The target is a bromo domain-containing protein.

Target sequence: MYSSYEYSYPHSKEQQPIDPEQLFMTLKNILQQVKSHAAAWPFQKPVDKCEAPDYYDHIKFPMDLKSMQDRLKNRYYVHKRIFTADMTRIFSNCRAYNDPDTEYYKCANTLEKFLHQKLKEFKLLD

Starting minibinder sequence: GRTRRELRRQIRVVKREIRRLARGILQREAQWEQVPPNSAAGRALEAEIDELIDQLFRAYHLLERLREELRAQ

Computed backbone of the complex, before any changes:
């Protein structure tokens, strides 16, 4: 009769299966925090063609936080990578269009670091 | 170009495809969570999910362009 064991194993079960509704609520929370961040002001809505007439000649796949909110409401973000790809597109578009010296570029870097911290916090990093 | 009726029909078709792709991703993610980490089965599921995500991106891009064209009518 064995009286005791000690088990030691790599543990994937602490990374609980992602329930689709849990993912939706988590992404909703992250998006709200990103939208509320002080560095988010350049990315709240689509770039106005009147203010940047050549923007859409350079940026073929525009993205912004309002468009992401609409996609979230439509349940488009069924996987974490879809969400992070859209966020990355916001920042890469900004850095491709704007000079590194601009406040826009600095906001993109700041907000991307904040997003990365939130993705880590909610265990959504690859 | 296309008439409003034809654009609405195409939008319905693309939306149906988007729902199918999204369901496919969810099904494969559920399967992926039931296999050992870093297994061959897991890697195969990840590759299928990646392909479906790429298809979903292209389908959603098309949907946005169709909606834009409909608004311009």
């Amino acid at each position: 009769m064995y009286s005791s064991y000690e088990y030691s194993y790599p543990h994937s079960k602490e990374q609980q299966p992602i329930d689709p509704e849990q993912l939706f609520m988590t992404l909703k929370n992250i998006l709200q925090q990103v939208k509320s961040h002080a560095a988010a002001w350049p990315f709240q809505k689509p770039v106005d063609k009147c203010e940047a007439p050549d923007y859409y000649d350079h940026i073929k796949f525009p993205m912004d936080l309002k468009s992401m909110q609409d996609r979230l409401k439509n349940r488009y973000y069924v996987h974490k990578r879809i969400f992070t790809a859209d966020m990355t597109r916001i920042f890469s578009n900004c850095r491709a269009y704007n000079d590194p010296d601009t406040e826009y570029y600095k906001c993109a870097n700041t907000l991307e670091k904040f997003l990365h911290q939130k993705l880590k916090e909610f265990k959504l990093l690859d | 170009g296309r008439t409003r009726r034809e654009l609405r029909r195409q939008i319905r078709v693309v939306k149906r495809e988007i729902r199918r792709l999204a369901r496919g991703i969810l099904q494969r993610e559920a399967q992926w969570e039931q296999v050992p980490p870093n297994s061959a089965a897991g890697r195969a599921l990840e590759a299928e999910i990646d392909e479906l995500i790429d298809q979903l991106f292209r389908a959603y891009h098309l949907l946005e362009r169709l909606r834009e064209e409909l608004r311009a009518q």

All structures and changes in binding described here were computed, not measured.

## Design 1: positions 32 and 54

W32->L and D54->E were made in the starting binder, and its predicted hold on the target became far tighter. Neither original residue had a steady contact. On helix 1, L32 only grazed target R81, while on helix 2, E54 formed a salt bridge with target R89, plausibly because glutamate reaches one methylene farther than aspartate. Binder E29 also gained a salt bridge with target R81, and binder I25 moved from target V78 to I82. Neither substitution could be credited alone, and both were kept in the template, the best design so far and the base for subsequent changes.

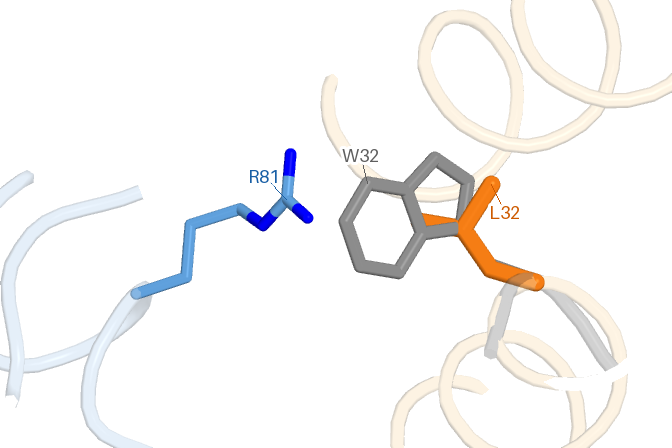
W32->L near target R81, with the old binder laid onto the new pose (old side chain gray, new orange, target residues blue). Dashes in these pictures mark polar contacts in a single prediction; the text counts only contacts that most of the models share.

## Design 2: positions 54, 56 and 57

Here E54->R, L56->E and F57->N were examined, and predicted binding was greatly diminished. No reliable pose emerged. On the template's helix 2, E54 had paired with target R89, L56 had rested against target Y76 and I82, and F57 had lain among target F61, M63, R71 and R89. Reversing a charge while making two hydrophobic contacts polar probably spoiled this face.

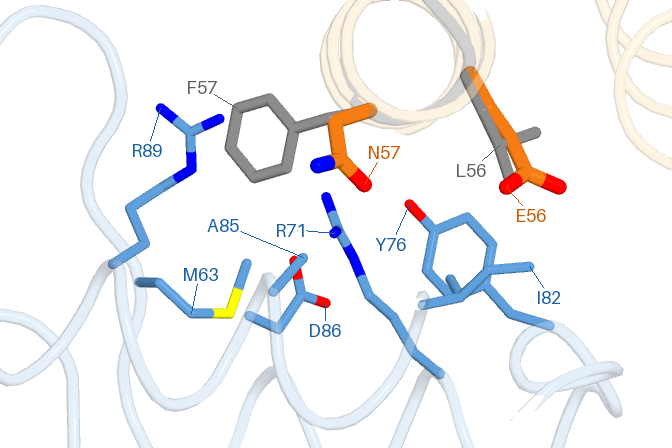
F57->N and L56->E laid onto the template's pose, near target R71, Y76, I82 and R89.

## Design 3: positions 35 and 54

V35->F with E54->Q was computed to be strongly unfavorable. In the binder's loop, V35 had brushed target Y9, whereas F35 found no lasting partner. Q54 lost the salt bridge to target R89, and the pose shifted. Glutamine has glutamate's length without its charge, which suggested that reach alone was insufficient.

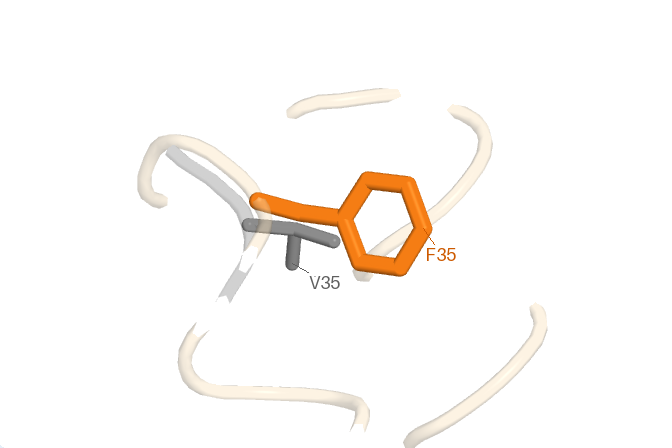
V35->F, with the old binder laid onto the new pose and no target residue close enough to draw.

## Design 4: positions 36 and 57

The binder bearing P36->A and F57->L was predicted to stick far worse than the template. It could not be placed with confidence. Loop residue P36 had leaned on target Y9, and alanine may have loosened that loop. Leucine remained hydrophobic but perhaps could not replace a flat ring beside target F61 and R89.

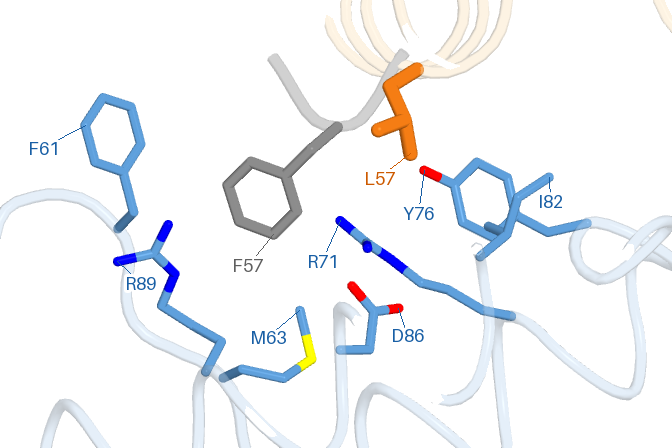
F57->L among target F61, M63, R71 and R89.

## Design 5: positions 57 and 58

With F57->Q and R58->H, the modelled hold became far looser. Q57 gave up the ring's packing and only skimmed target Y76 and I82 in a shifted pose. Binder R58 had lain against target F61, but H58 made no stable contact. Both positions thus let go of the same target aromatic residue, a likely cost.

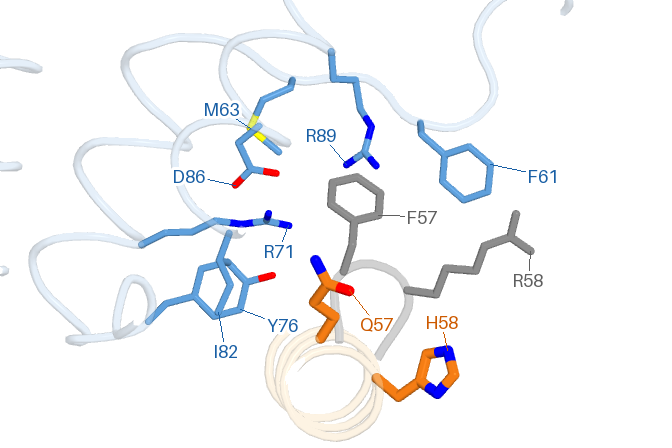
F57->Q and R58->H near target F61, Y76 and I82.

## Design 6: positions 26 and 60

L26->M and Y60->Q left predicted binding essentially unaffected, and the template was retained. On helix 1, M26 kept target V78 but exchanged target H79 for P20 as the pose moved. On helix 2, Q60 still met target R71 and Y76 but lost the tyrosine's hydrogen bond to target N74. That bond seemed dispensable, although new contacts, such as binder I18 against target Y76, may have compensated.

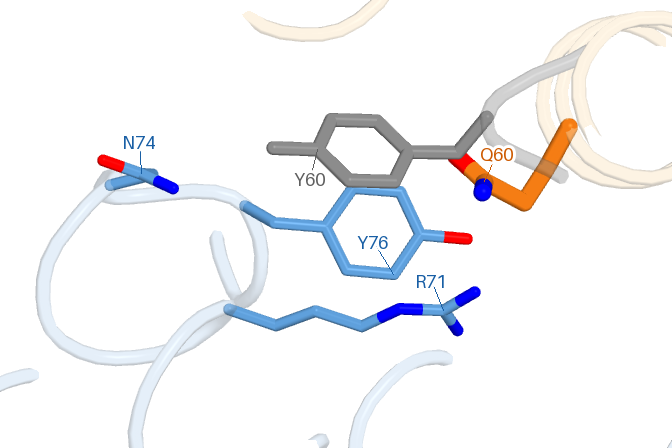
Y60->Q beside target R71, N74 and Y76.

## Design 7: positions 36, 57 and 60

Together, P36->G, F57->R and Y60->D were predicted to be unfavorable. The binder shifted, G36 lost target Y9, and R57 traded the ring's packing for a glancing contact with target A85. D60 formed a salt bridge with target R71, but left target Y76 and sat near the like charge of target D86, which may have offset the gain.

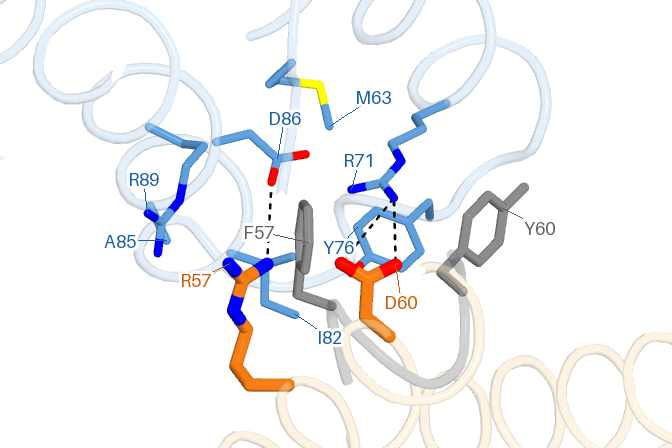
F57->R and Y60->D near target R71, Y76, A85 and D86.

## Design 8: positions 26, 57 and 64

A binder carrying L26->Y, F57->Y and E64->A was expected to stick far worse than the template. Its pose was uncertain. Alanine could not retain E64's salt bridge to target R71, and tyrosine may have been too bulky where L26 had met target V78 and H79. The added hydroxyl at binder position 57 could not be judged separately.

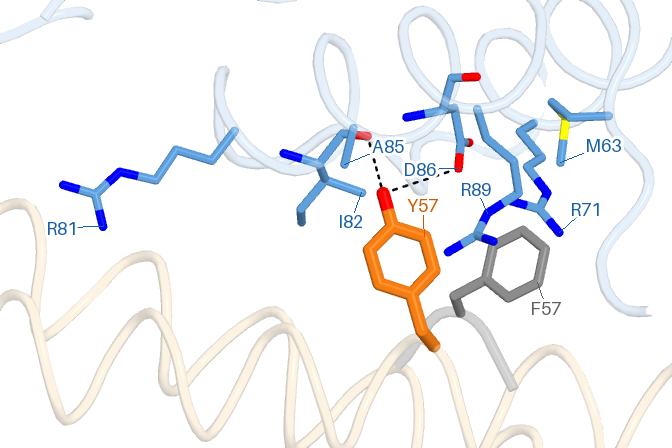
F57->Y among target M63, R71, D86 and R89.

## Design 9: positions 33 and 36

The substitutions E33->S and P36->W loosened the predicted hold. Late in helix 1, E33 had grazed target Y9, H11 and Q15, and S33 touched target Q15 and P17 just as lightly. W36 lost the proline's packing against target Y9 and merely brushed target E6. The pose shifted, breaking binder E29's salt bridge with target R81, so the cost may have been partly indirect.

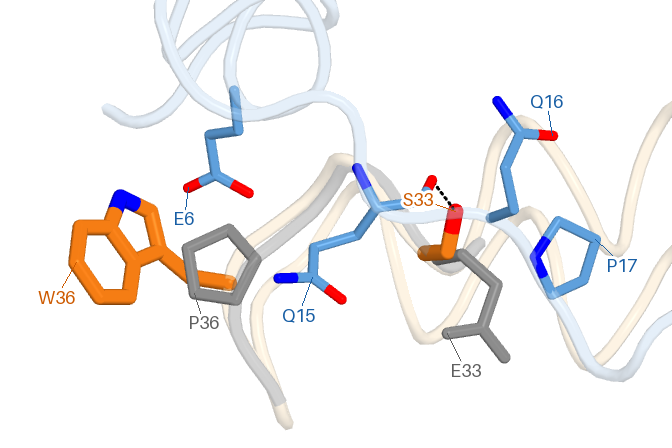
E33->S and P36->W near target E6, Q15 and P17, with the old binder laid onto the new pose.

## Design 10: positions 26 and 57

When L26->V and F57->R were examined, computed binding was diminished. In an altered pose, the shorter V26 met target P20 instead of V78 and H79, while R57 scarcely reached target Y76 and A85. Arginine again failed to take the ring's place, perhaps repelled by target R71 and R89.

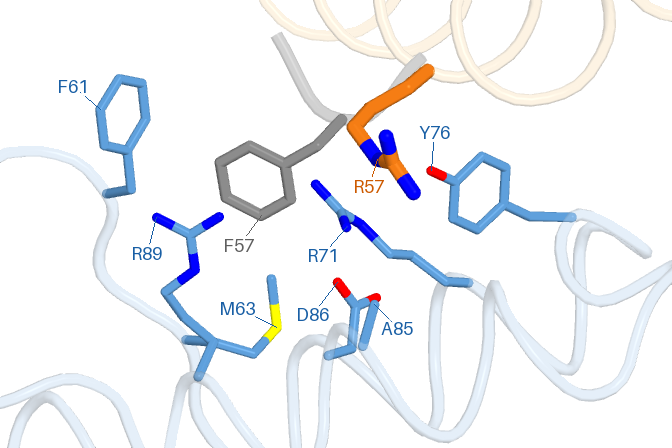
F57->R near target R71, Y76, A85 and R89.

## Design 11: positions 32, 50 and 54

L32->N, D50->E and E54->L were modelled as strongly unfavorable. N32 lost a faint contact with target R81, while E50 on helix 2 turned another into a salt bridge. However, binder E29 and I49 both lost that arginine, and L54 could not pair with target R89. The new bridge apparently did not repay these losses.

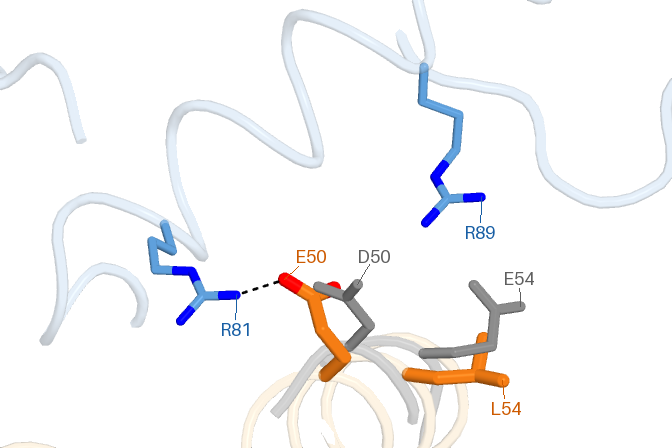
D50->E and E54->L with target R81 and R89.

## Design 12: positions 35, 57 and 58

With V35->L, F57->M and R58->F, the binder was predicted to stick worse than the template. The pose moved, L35 lost the light touch on target Y9, and F58 did not keep the arginine's contact with target F61. M57 left the ring's site and only grazed target Y76 and I82. As with leucine, hydrophobicity alone appeared inadequate there.

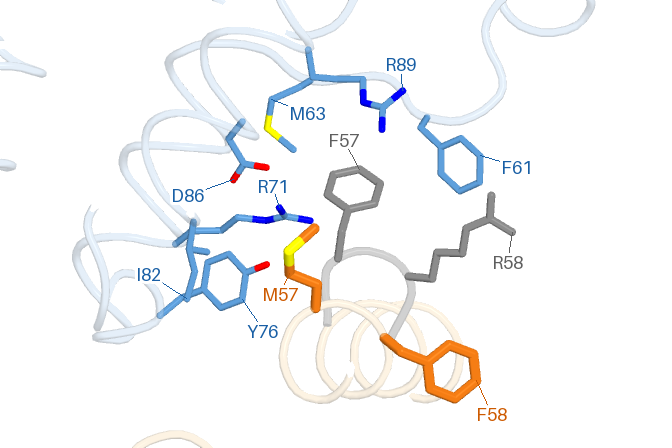
F57->M and R58->F near target F61, Y76 and I82.

## Design 13: positions 46, 50 and 57

The changes were E46->D, D50->L and F57->H, all on helix 2, and the predicted hold became tighter. D46 turned a marginal contact with target R81 into a salt bridge, while L50, like the aspartate before it, hardly touched that residue. H57 kept a ring against target F61 and R89 and, though it lost target M63, added hydrogen bonds to target R71, D86 and R89. Imidazole is flat and can both donate and accept hydrogen bonds, which plausibly suited this partly aromatic, partly charged site. The contributions were not separated, and all three substitutions entered the new template.

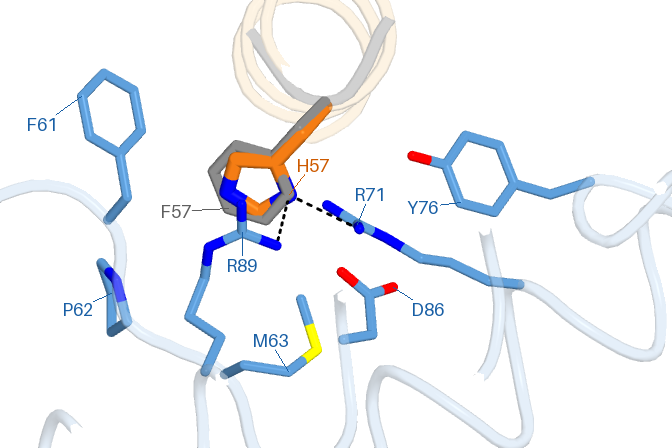
F57->H among target F61, R71, D86 and R89.

## Design 14: positions 50 and 64

Here L50->Q and E64->Q were tried, and modelled binding fell sharply. No dependable pose was found. L50 had only skimmed target R81, whereas E64 had formed a salt bridge with target R71. Losing that charge seemed the likelier cause, consistent with the design containing E64->A.

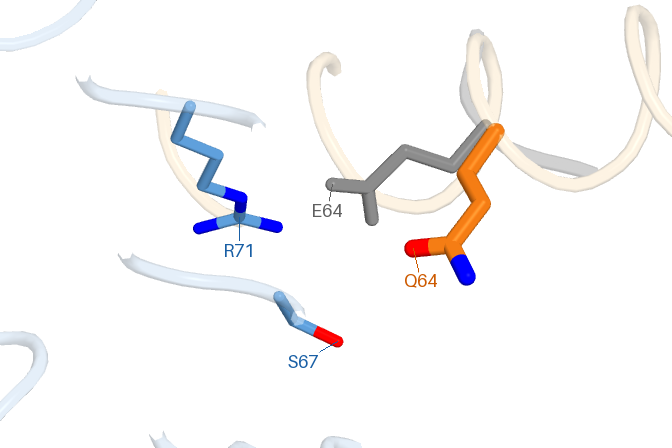
E64->Q laid onto the template's pose, beside target S67 and R71.

## Design 15: positions 29 and 54

E29->M with E54->M was predicted to be highly unfavorable. The complex could not be modelled confidently. Binder E29 had rested on target H79 and paired with target R81, while binder E54 had paired with target R89. Methionine offered length but no charge, presumably removing an anchor from each helix.

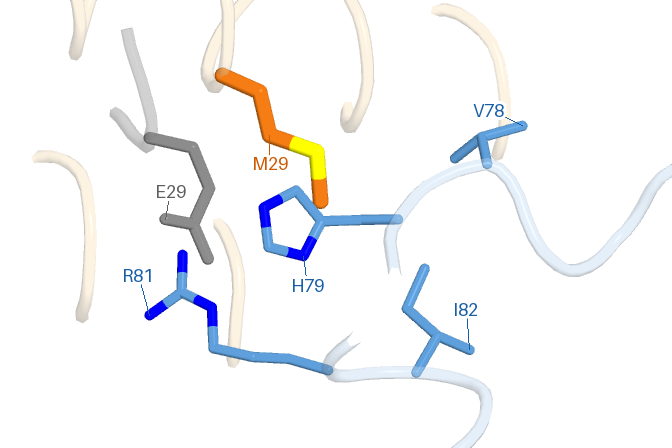
E29->M near target V78, H79, R81 and I82.

## Design 16: positions 26 and 33

The binder bearing L26->I and E33->Q was computed to stick far worse than the template. I26 kept target V78 but lost target H79, and Q33 settled against target Q15, where E33 had lacked a steady partner. Elsewhere, binder E29 lost its bridge to target R81, and binder H57 lost its hydrogen bond to target R71 and its packing against target R89. Those losses may explain the drop, but why such mild substitutions caused them was unclear.

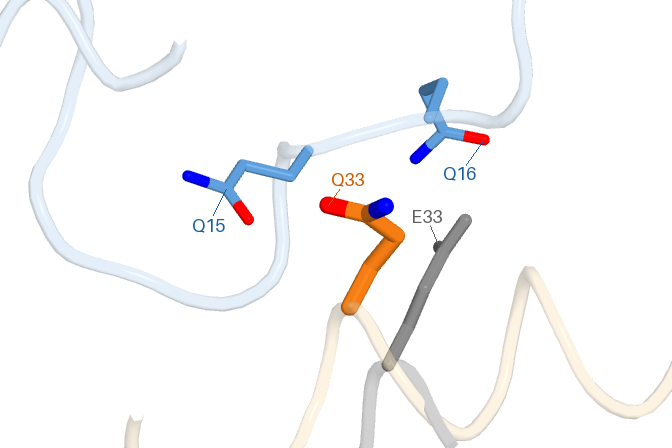
E33->Q beside target Q15 and Q16.

## Design 17: positions 33, 53 and 54

With E33->R, I53->R and E54->R, the predicted hold became far looser. No trustworthy pose resulted. E33 had no stable contact to lose, but I53 on helix 2 had nestled against target R81 and I82, and E54 had bridged to target R89. Arginines facing arginines probably brought repulsion in place of packing and charge pairing.

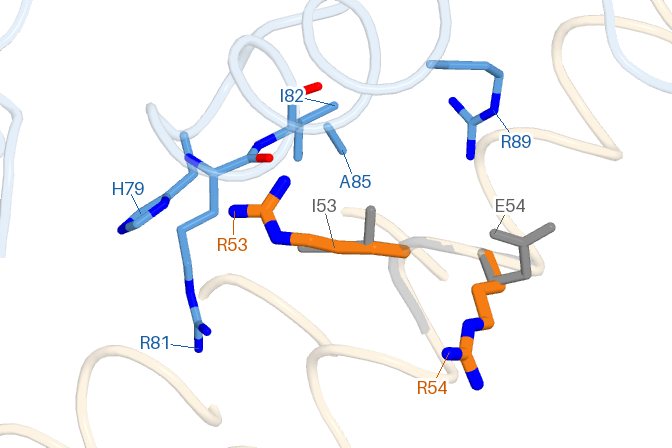
I53->R and E54->R laid onto the template's pose, near target R81, I82 and R89.

## The final template

Design 13 was the best overall, with predicted binding far better than the start. It carried W32->L, E46->D, D50->L, D54->E and F57->H.

Final sequence: GRTRRELRRQIRVVKREIRRLARGILQREAQLEQVPPNSAAGRALDAEILELIEQLHRAYHLLERLREELRAQ

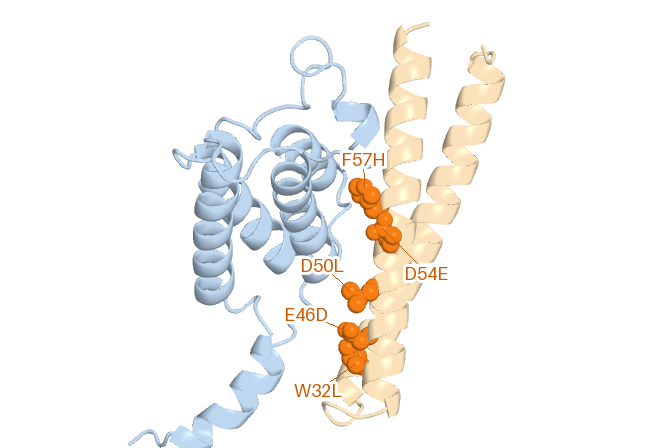
The final complex, with the target pale blue, the binder pale orange and side chains that differ from the start as orange spheres.

## What this target wants

The predictions favored acidic binder residues facing the target's arginines: E29 and D46 for R81, E54 for R89, and E64 for R71. At binder position 57 they favored a compact, flat ring against target F61, with histidine in the best design also hydrogen bonding to the surrounding charges.

Hydrophobic packing came from binder I25, L26, I49, I53 and L56, which covered target Y76, V78, H79, R81 and I82. Binder R58 and H61 added contacts with target F61. Binder position 60 lay against target R71 and Y76, and tolerated glutamine when accompanied by M26.

The predictions argued against removing or reversing the charges at binder positions 29, 54 and 64, charging positions 53 or 56, or putting a non-aromatic residue at 57. Designs that replaced binder R58, loop residues V35 or P36, or nearby E33 also fared worse, as did the one with Y57. Because substitutions always came in groups, each of these preferences remains an inference.